Target, a DUF3052 domain-containing protein from Actinomycetes: MNTPAPPSADSGSDGSGTVERLGFAAEQIVQEFGWDEDVDNDFRFAVEDLIGSELEDEDYTGETDAVVFWWRADDGDLTDALINLVGVVEEGGFVVALTPKDRDAGAVDPAEIDEASGTAGLHTAGAFNASPSWRATKLVTPKGRR

Starting design, an 83-residue minibinder: QIRRLYRKLIRKIRRYRRILRKYQSRRARFAAAAGNGGSDGNPKARRALARIARDRAKLRRNLVEIYILIYRILRLIREQRAQ

This is the structural model for those sequences.
């Protein structure tokens, strides 16, 4: 029987602990999709602080090391969206899918994320509490698994 | 702390200005072309309007970021003075 870990304030730098655990690192180029007014800007700024540059928008056409992907259940077809993102991210890169938590409108069942990512050729590599309103699911390409 | 946020704010303002220039240029070119009539149903006109709408959305996104950074900097200044 495991005692649930107490919610602890991450007393390190401004949110970098969670974004470091997701795999963001200095000098990465990170592209963002699905931005709307409901996103968590503290999370976004923590990623930018860690990588040392601004998140690129959907029009960026260079090499993309990782993707920040905001998705709500009513945004459309998750599988189609993830298939498009596989074409965006570099080999060995990853996608962090941000979905609303179970209590919030637009929540996405983790099983749906697993199924859609598998169809798109991605694999779930962990789930994280990104913010009070958002769950982060790390998705990796098959070649990064080994 | 405050200096890092200020540098980020300046970069976001510069990005906003770059997007604003593209938006204004696209709007001006569309207005000049639309003066010849017949913009409904025209595939080129629809693509131009879609690009203009994307630029407007990017401007709104970047403005939200700028306001949040200003608010965060002001909060830190208040906290520093409360010490």
């Amino acid at each position: 029987m495991n005692t649930p870990a107490p919610p602890s304030a991450d007393s390190g730098s401004d949110g970098s602990g969670t974004v470091e655990r997701l795999g963001f690192a200095a000098e990465q180029i990170v592209q963002e999709f699905g931005w709307d007014e409901d996103v968590d800007n503290d999370f976004r700024f923590a990623v930018e602080d860690l990588i040392g540059s601004e998140l690129e928008d959907e029009d960026y056409t260079g090499e993309t090391d990782a993707v920040v992907f905001w998705w709500r259940a009513d945004d459309g077809d998750l599988t189609d969206a993830l298939i498009n993102l596989v074409g965006v991210v570099e080999e060995g890169g990853f996608v962090v899918a941000l979905t609303p938590k179970d209590r919030d409108a637009g929540a996405v069942d983790p099983a749906e994320i697993d199924e859609a990512s598998g169809t798109a050729g991605l694999h779930t590599a962990g789930a994280f509490n990104a913010s009070p309103s958002w769950r982060a699911t790390k998705l990796v390409t098959p070649k990064g698994r080994r | 702390q405050i200096r890092r946020l200020y540098r980020k704010l300046i970069r976001k303002i510069r990005r906003y200005r770059r997007i604003l220039r593209k938006y204004q240029s696209r709007r001006a070119r569309f207005a000049a072309a639309a003066g010849n009539g017949g913009s409904d149903g025209n595939p080129k006109a629809r693509r131009a309007l879609a690009r203009i709408a994307r630029d407007r959305a990017k401007l709104r996104r970047n403005l939200v970021e700028i306001y949040i950074l200003i608010y965060r900097i002001l909060r830190l200044i208040r906290e520093q003075r409360a010490q």

The site on the target was strongly acidic. It comprised a helical stretch (N41, D42, R44, F45, E48, D49), the strand residue E32 and two loops, one running from G34 to E37 and the other from E54 to D59. Among these charges sat two aromatic side chains, W35 and F45. The binder, rich in arginine and lysine, met the site with two helices. All structures and outcomes here were computed rather than measured, so every statement about binding is a prediction. Each mutant was built on, and compared with, the best design up to that point, called the incumbent.

With the mutation R61->K, the binder was predicted to bind the target more strongly than the starting design did. R61, on binder helix 2, had rested against the target's W35 and formed a salt bridge with its E58. The lysine kept the W35 contact and traded that bridge for two others, to target E32 and D57, although it also came near the like-charged R44. Binder R60 gained a bridge to target D36. The smaller cationic group may have fitted better between the acids. This mutant became the incumbent.

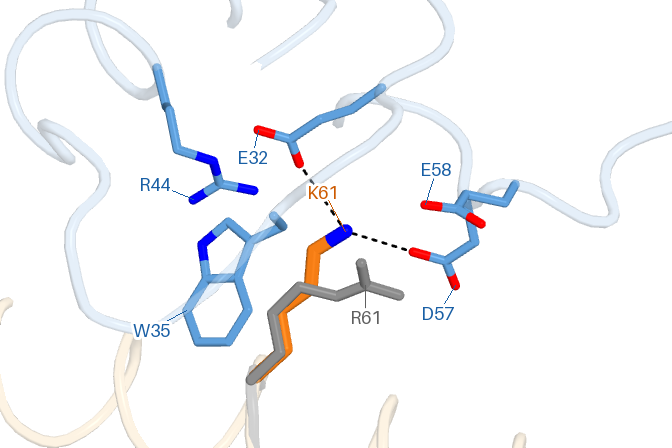
R61->K with target E32, W35, R44, D57 and E58, showing the old side chain in gray, the new one in orange and target residues in blue. Only one of the repeated predictions is pictured each time, with dashes for its possible hydrogen bonds; the text goes by what most predictions agree on, which may be fewer bonds.

Following I68->Y, the complex showed essentially unchanged predicted binding. The isoleucine, on helix 2, had lain against target N41. The tyrosine also reached target F45 and D42, forming a hydrogen bond with the latter, but binder R72 lost its own contact with F45. The larger ring seemed to gain ground at its neighbor's expense, and I68 was retained.

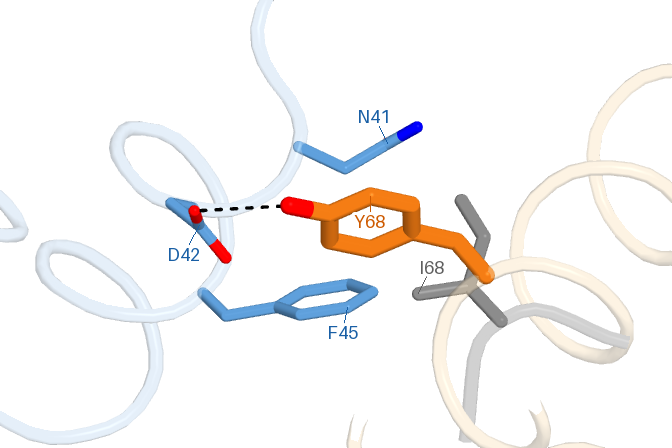
I68->Y with target N41, D42 and F45.

The binder bearing K58->E was predicted to engage the target far less tightly than the incumbent did. K58, on helix 2, had leaned on target D57 and paired with target D59. The mutant could not be placed reliably on the target, so its contacts were unknown. A carboxylate facing two aspartates would likely turn attraction into repulsion. The lysine stayed.

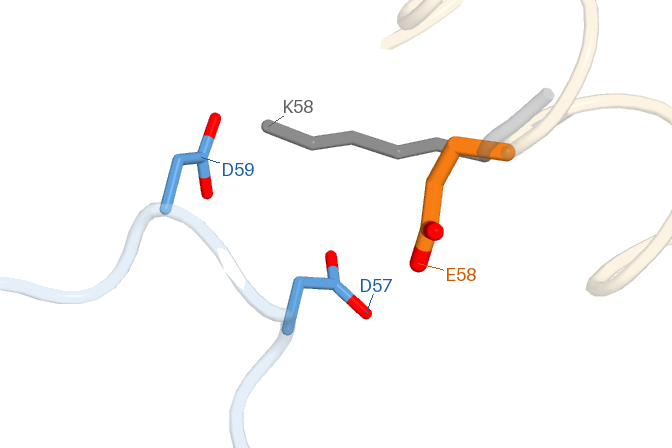
K58->E laid onto the earlier design's pose, with target D57 and D59.

What R11->M produced was weaker predicted binding. Both side chains at this helix 1 position only grazed target E54. Elsewhere, binder R15 gained contact with E54, while R60 lost its bridge to target D36 and its packing against E37, and V64 came away from target W35. The local contacts did not explain the result, though removing a positive charge near an acidic surface may have contributed. The mutation was dropped.

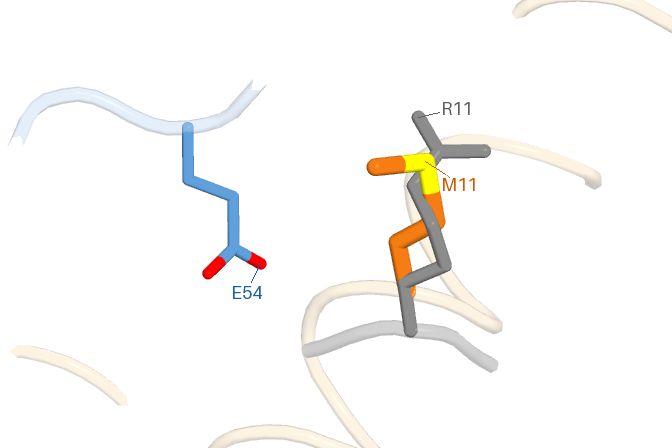
R11->M with target E54.

For A57->Y, the computed effect on binding was about neutral. The alanine, on helix 2, had made no lasting contact with the target. The tyrosine settled against target W35 and formed hydrogen bonds with the W35 backbone and with target E58, while binder K58 stopped packing against target D57. The added contacts brought no clear net benefit, and the incumbent stood.

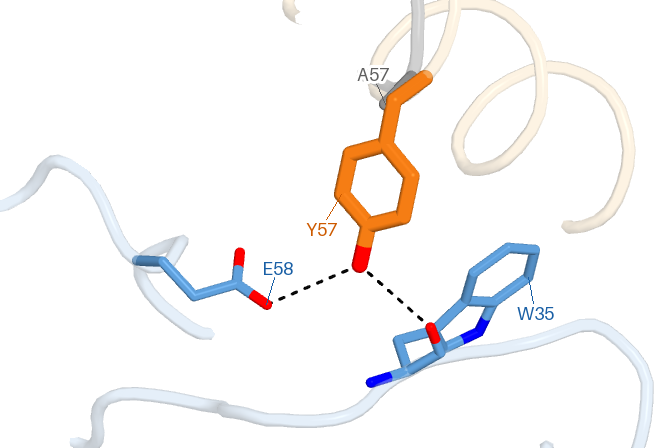
A57->Y with target W35 and E58.

In silico, the affinity of the K8->H + I68->F + L69->I mutant fell far below the incumbent's. K8, on helix 1, had bridged target E48 and D49, while on helix 2, I68 had touched target N41 and L69 had touched F45. No dependable complex emerged. A mostly neutral histidine would weaken the salt bridges, and the other two mutations reshaped the nonpolar surface, but their effects could not be separated. None was kept.

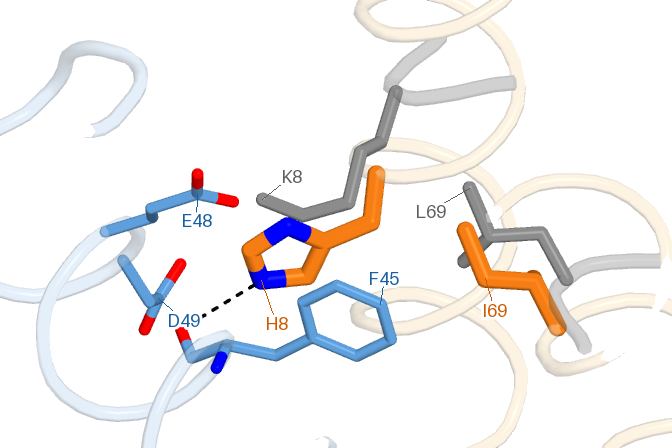
K8->H + L69->I with target F45, E48 and D49.

Given K8->L alone, the binder was expected to bind much less strongly. Leucine could not replace the lysine's salt bridges to target E48 and D49, and the mutant had no well-defined binding position. This suggested that the charge at position 8 helped to hold helix 1 against the target's helix. K8 was retained.

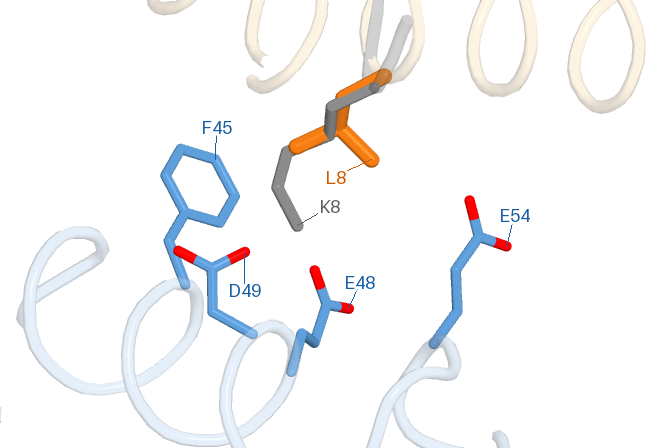
K8->L laid onto the earlier design's pose, with target F45, E48, D49 and E54.

After A28->R + F30->H + E65->D, the modelled complex showed improved binding. Positions 28 and 30, on helix 1, made no persistent target contact before or after. On helix 2, D65 did what the glutamate had done, pairing with target R44 and touching F45 while remaining near the like-charged E48. Binder R15 gained a bridge to target E56, and K12 lost one to E54. The shorter acid or the added positive charge might have helped, but the contacts did not single out a cause. All three mutations were carried forward.

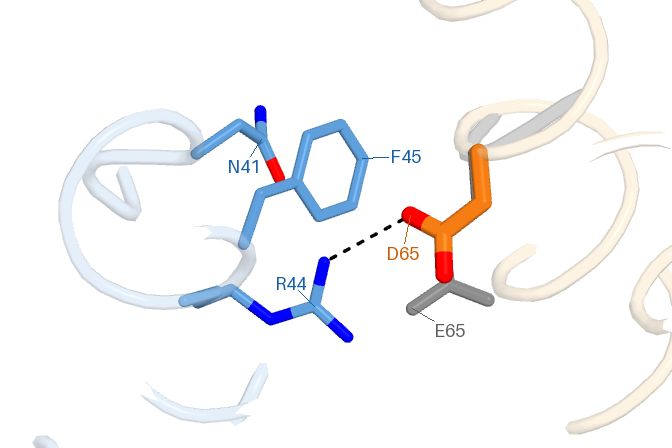
E65->D with target N41, R44 and F45, the old binder laid onto the new pose.

The binder carrying V64->N engaged the target more tightly than the incumbent did, by prediction. Both valine and asparagine at this helix 2 position lay against target W35, and no new interaction accounted for the gain. A small amide may have suited the polar surroundings of the tryptophan better than a branched hydrocarbon. The mutant became the incumbent.

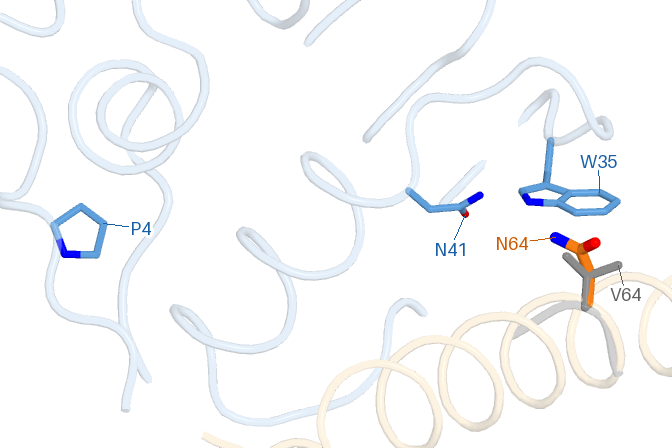
V64->N with target P4, W35 and N41.

The outcome of L69->A was much weaker predicted binding. The leucine, on helix 2, had packed against target F45, and with alanine there the binder found no convincing position on the target. A methyl group probably could not cover the phenyl ring, giving up one of the few hydrophobic contacts in a largely ionic interface. L69 stayed.

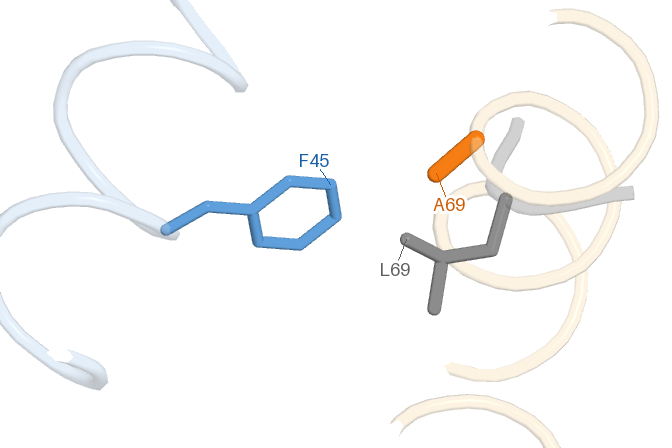
L69->A laid onto the earlier design's pose, with target F45.

R15->H was computed to be strongly unfavorable for binding. From helix 1, the arginine had formed salt bridges with target E54, E56 and D57 and a hydrogen bond with the L55 backbone. Histidine merely brushed D57. Shorter and largely uncharged, it apparently could not stand in for a guanidinium group that engaged several parts of the loop at once. The mutation was discarded.

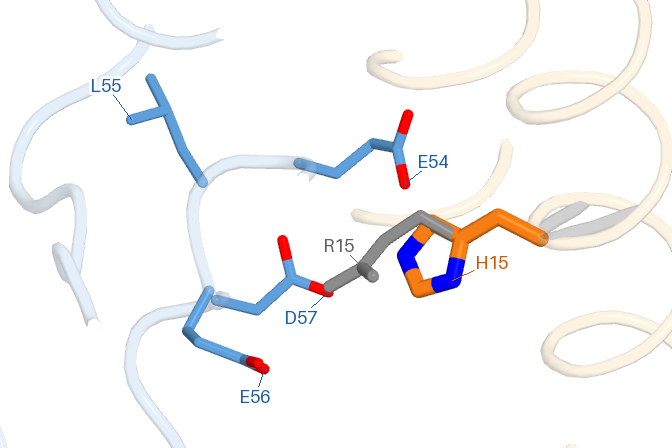
R15->H with target E54, L55, E56 and D57.

In silico, the R11->K mutant's affinity was on par with the incumbent's. The lysine lightly touched target G52 and E54, much as the arginine had skimmed E54. Binder R60 lost its bridge to target D36, with no evident cost. Set beside the methionine result, this suggested that positive charge mattered more at position 11 than the exact side chain. The incumbent kept R11.

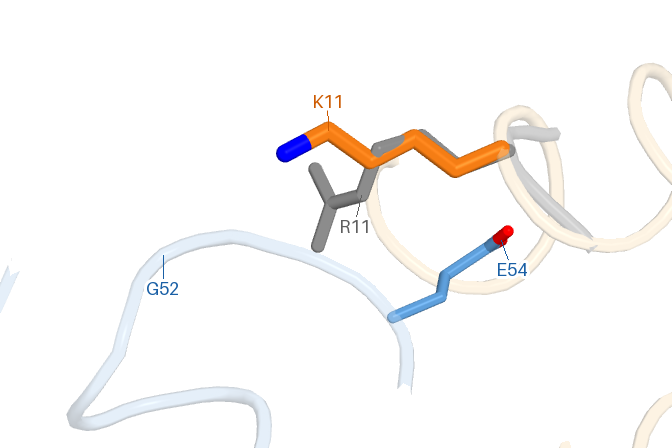
R11->K with target G52 and E54.

When R4->Y + K58->E + R60->F was applied, the binder was predicted to bind far less strongly. R4, on helix 1, had paired with target D49. On helix 2, K58 had paired with target D59, and R60 with D36 and E37. The mutant lacked all three positive charges and yielded no trustworthy complex. Since K58->E alone had been very damaging in an earlier background, the result said little about the two aromatic substitutions. All three were dropped.

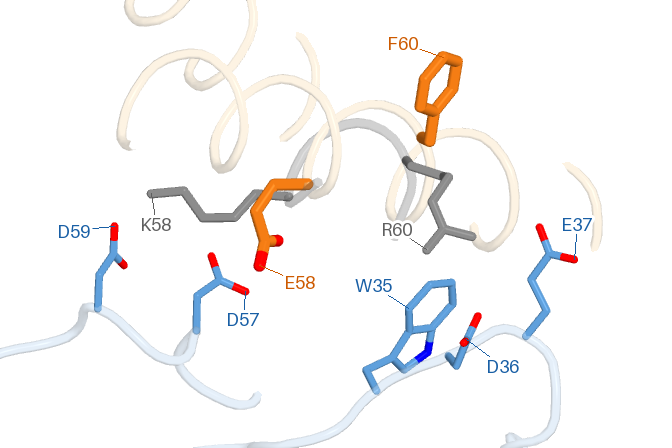
R60->F + K58->E laid onto the earlier design's pose, with target W35, D36, E37, D57 and D59.

Following A57->Y, now made on the incumbent containing R28, H30, N64 and D65, the complex showed improved predicted binding. Where alanine had offered no stable contact, tyrosine again packed against target W35 and formed a hydrogen bond with its backbone, this time without the bond to target E58. Binder K58 kept its contact with target D57, R60 now lay against W35, R54 packed against target D59, and K61 was no longer close to target R44. The intervening mutations may have let the ring fit without disturbing its neighbors. Y57 was carried forward.

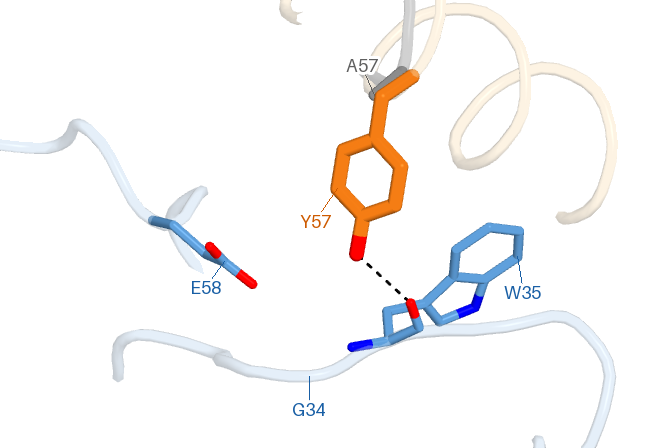
A57->Y with target G34, W35 and E58.

The binder bearing K8->L, retested on this incumbent, was predicted to engage the target less tightly. This time a complex could be modelled, with leucine touching target F45 and E48 but lacking the lysine's bridges to E48 and D49. Binder R4 picked up a bridge to D49, while K12 lost its packing against target E54 and K61 moved back near target R44. The penalty was milder than before, but nonpolar contact evidently did not replace the charge. K8 stayed.

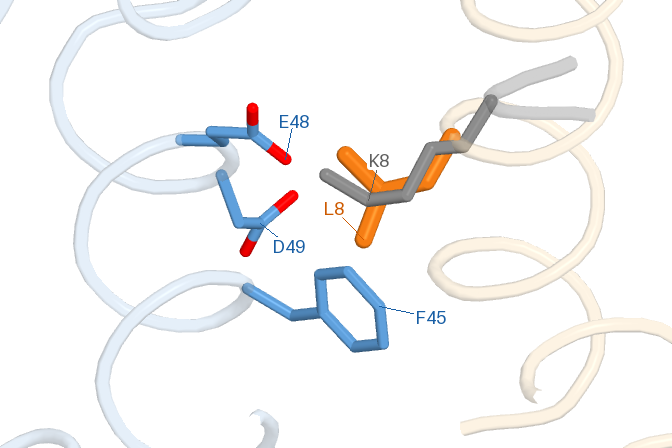
K8->L with target F45, E48 and D49.

What R3->E gave was far weaker predicted binding. R3, near the start of helix 1, had no consistent target contact, yet the mutant could not be positioned with any certainty. No lost contact explained this. Reversing the charge may have reduced long-range attraction to the acidic target. The mutation was not kept.

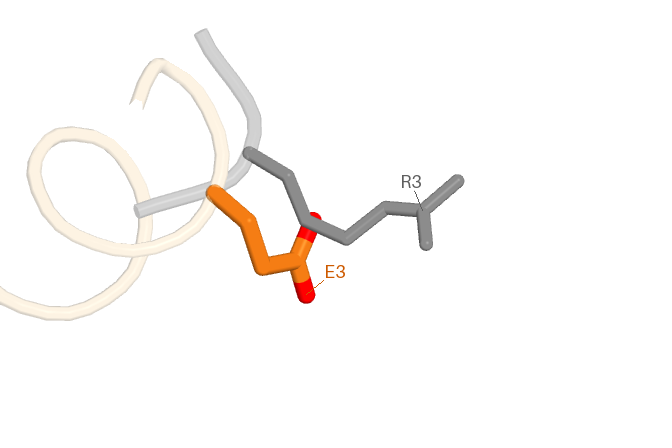
R3->E laid onto the earlier design's pose, with no target residue close enough to be drawn.

For I68->Y on the current incumbent, the computed effect on binding was unfavorable. The isoleucine by now touched both target N41 and F45. Tyrosine kept these contacts and again formed a hydrogen bond with target D42, but binder R72 lost both its F45 contact and its salt bridge to D42. Binder N64 gained a hydrogen bond to N41, K12 regained its bridge to target E54, and D65 moved away from target E48, while K61 drew near target R44. Displacing R72 more fully than before may have outweighed the gains. I68 was retained.

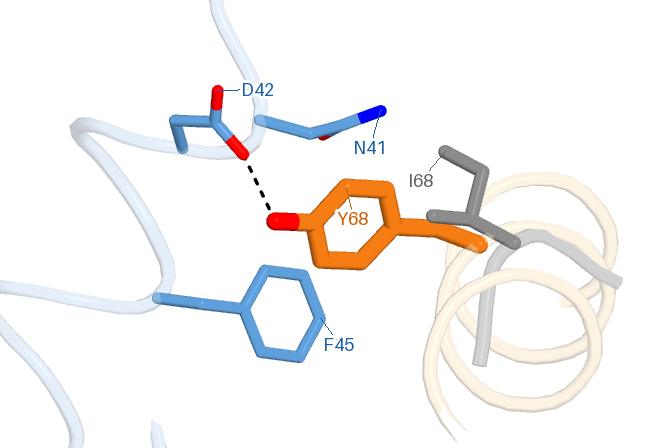
I68->Y with target N41, D42 and F45.

The best design overall carried A28->R + F30->H + A57->Y + R61->K + V64->N + E65->D. It had a confidently modelled interface and was predicted to bind far better than the starting design.

Final design: QIRRLYRKLIRKIRRYRRILRKYQSRRRRHAAAAGNGGSDGNPKARRALARIARDRYKLRKNLNDIYILIYRILRLIREQRAQ

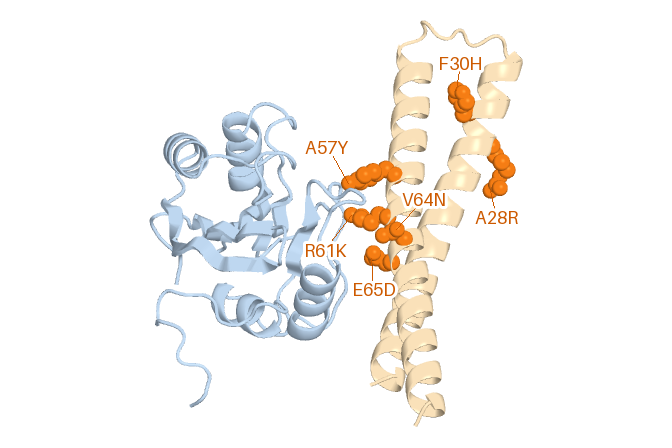
The final complex, with the target in pale blue, the binder in pale orange and the side chains that differ from the start as orange spheres.

The predictions favored a positively charged binder that also covered the target's two aromatic side chains. On helix 1, they favored lysine at position 8 for target E48 and D49, and arginine at 15 for the loop around target E56 and D57, with K12 adding a bridge to E48. On helix 2, they favored lysine at 58 for target D59 and lysine over arginine at 61 for target E32 and D57. Binder R54, R60 and R72 supplied further bridges to target D59, D36/E37 and D42, respectively, though none was tested alone. An acid at binder position 65 paired with the site's basic residue, R44.

Target W35 was best served by binder N64 and, in the later background, Y57, alongside R60 and K61. Target F45 called for the reach of leucine at 69, with isoleucine at 68 leaving room for R72. The changes to avoid were removing the charge at 8 or 15, reversing it at 58, shrinking L69 to alanine and crowding R72 with tyrosine at 68. The predictions also favored keeping positive charge at positions 3 and 11, despite their having little or no direct contact with the target.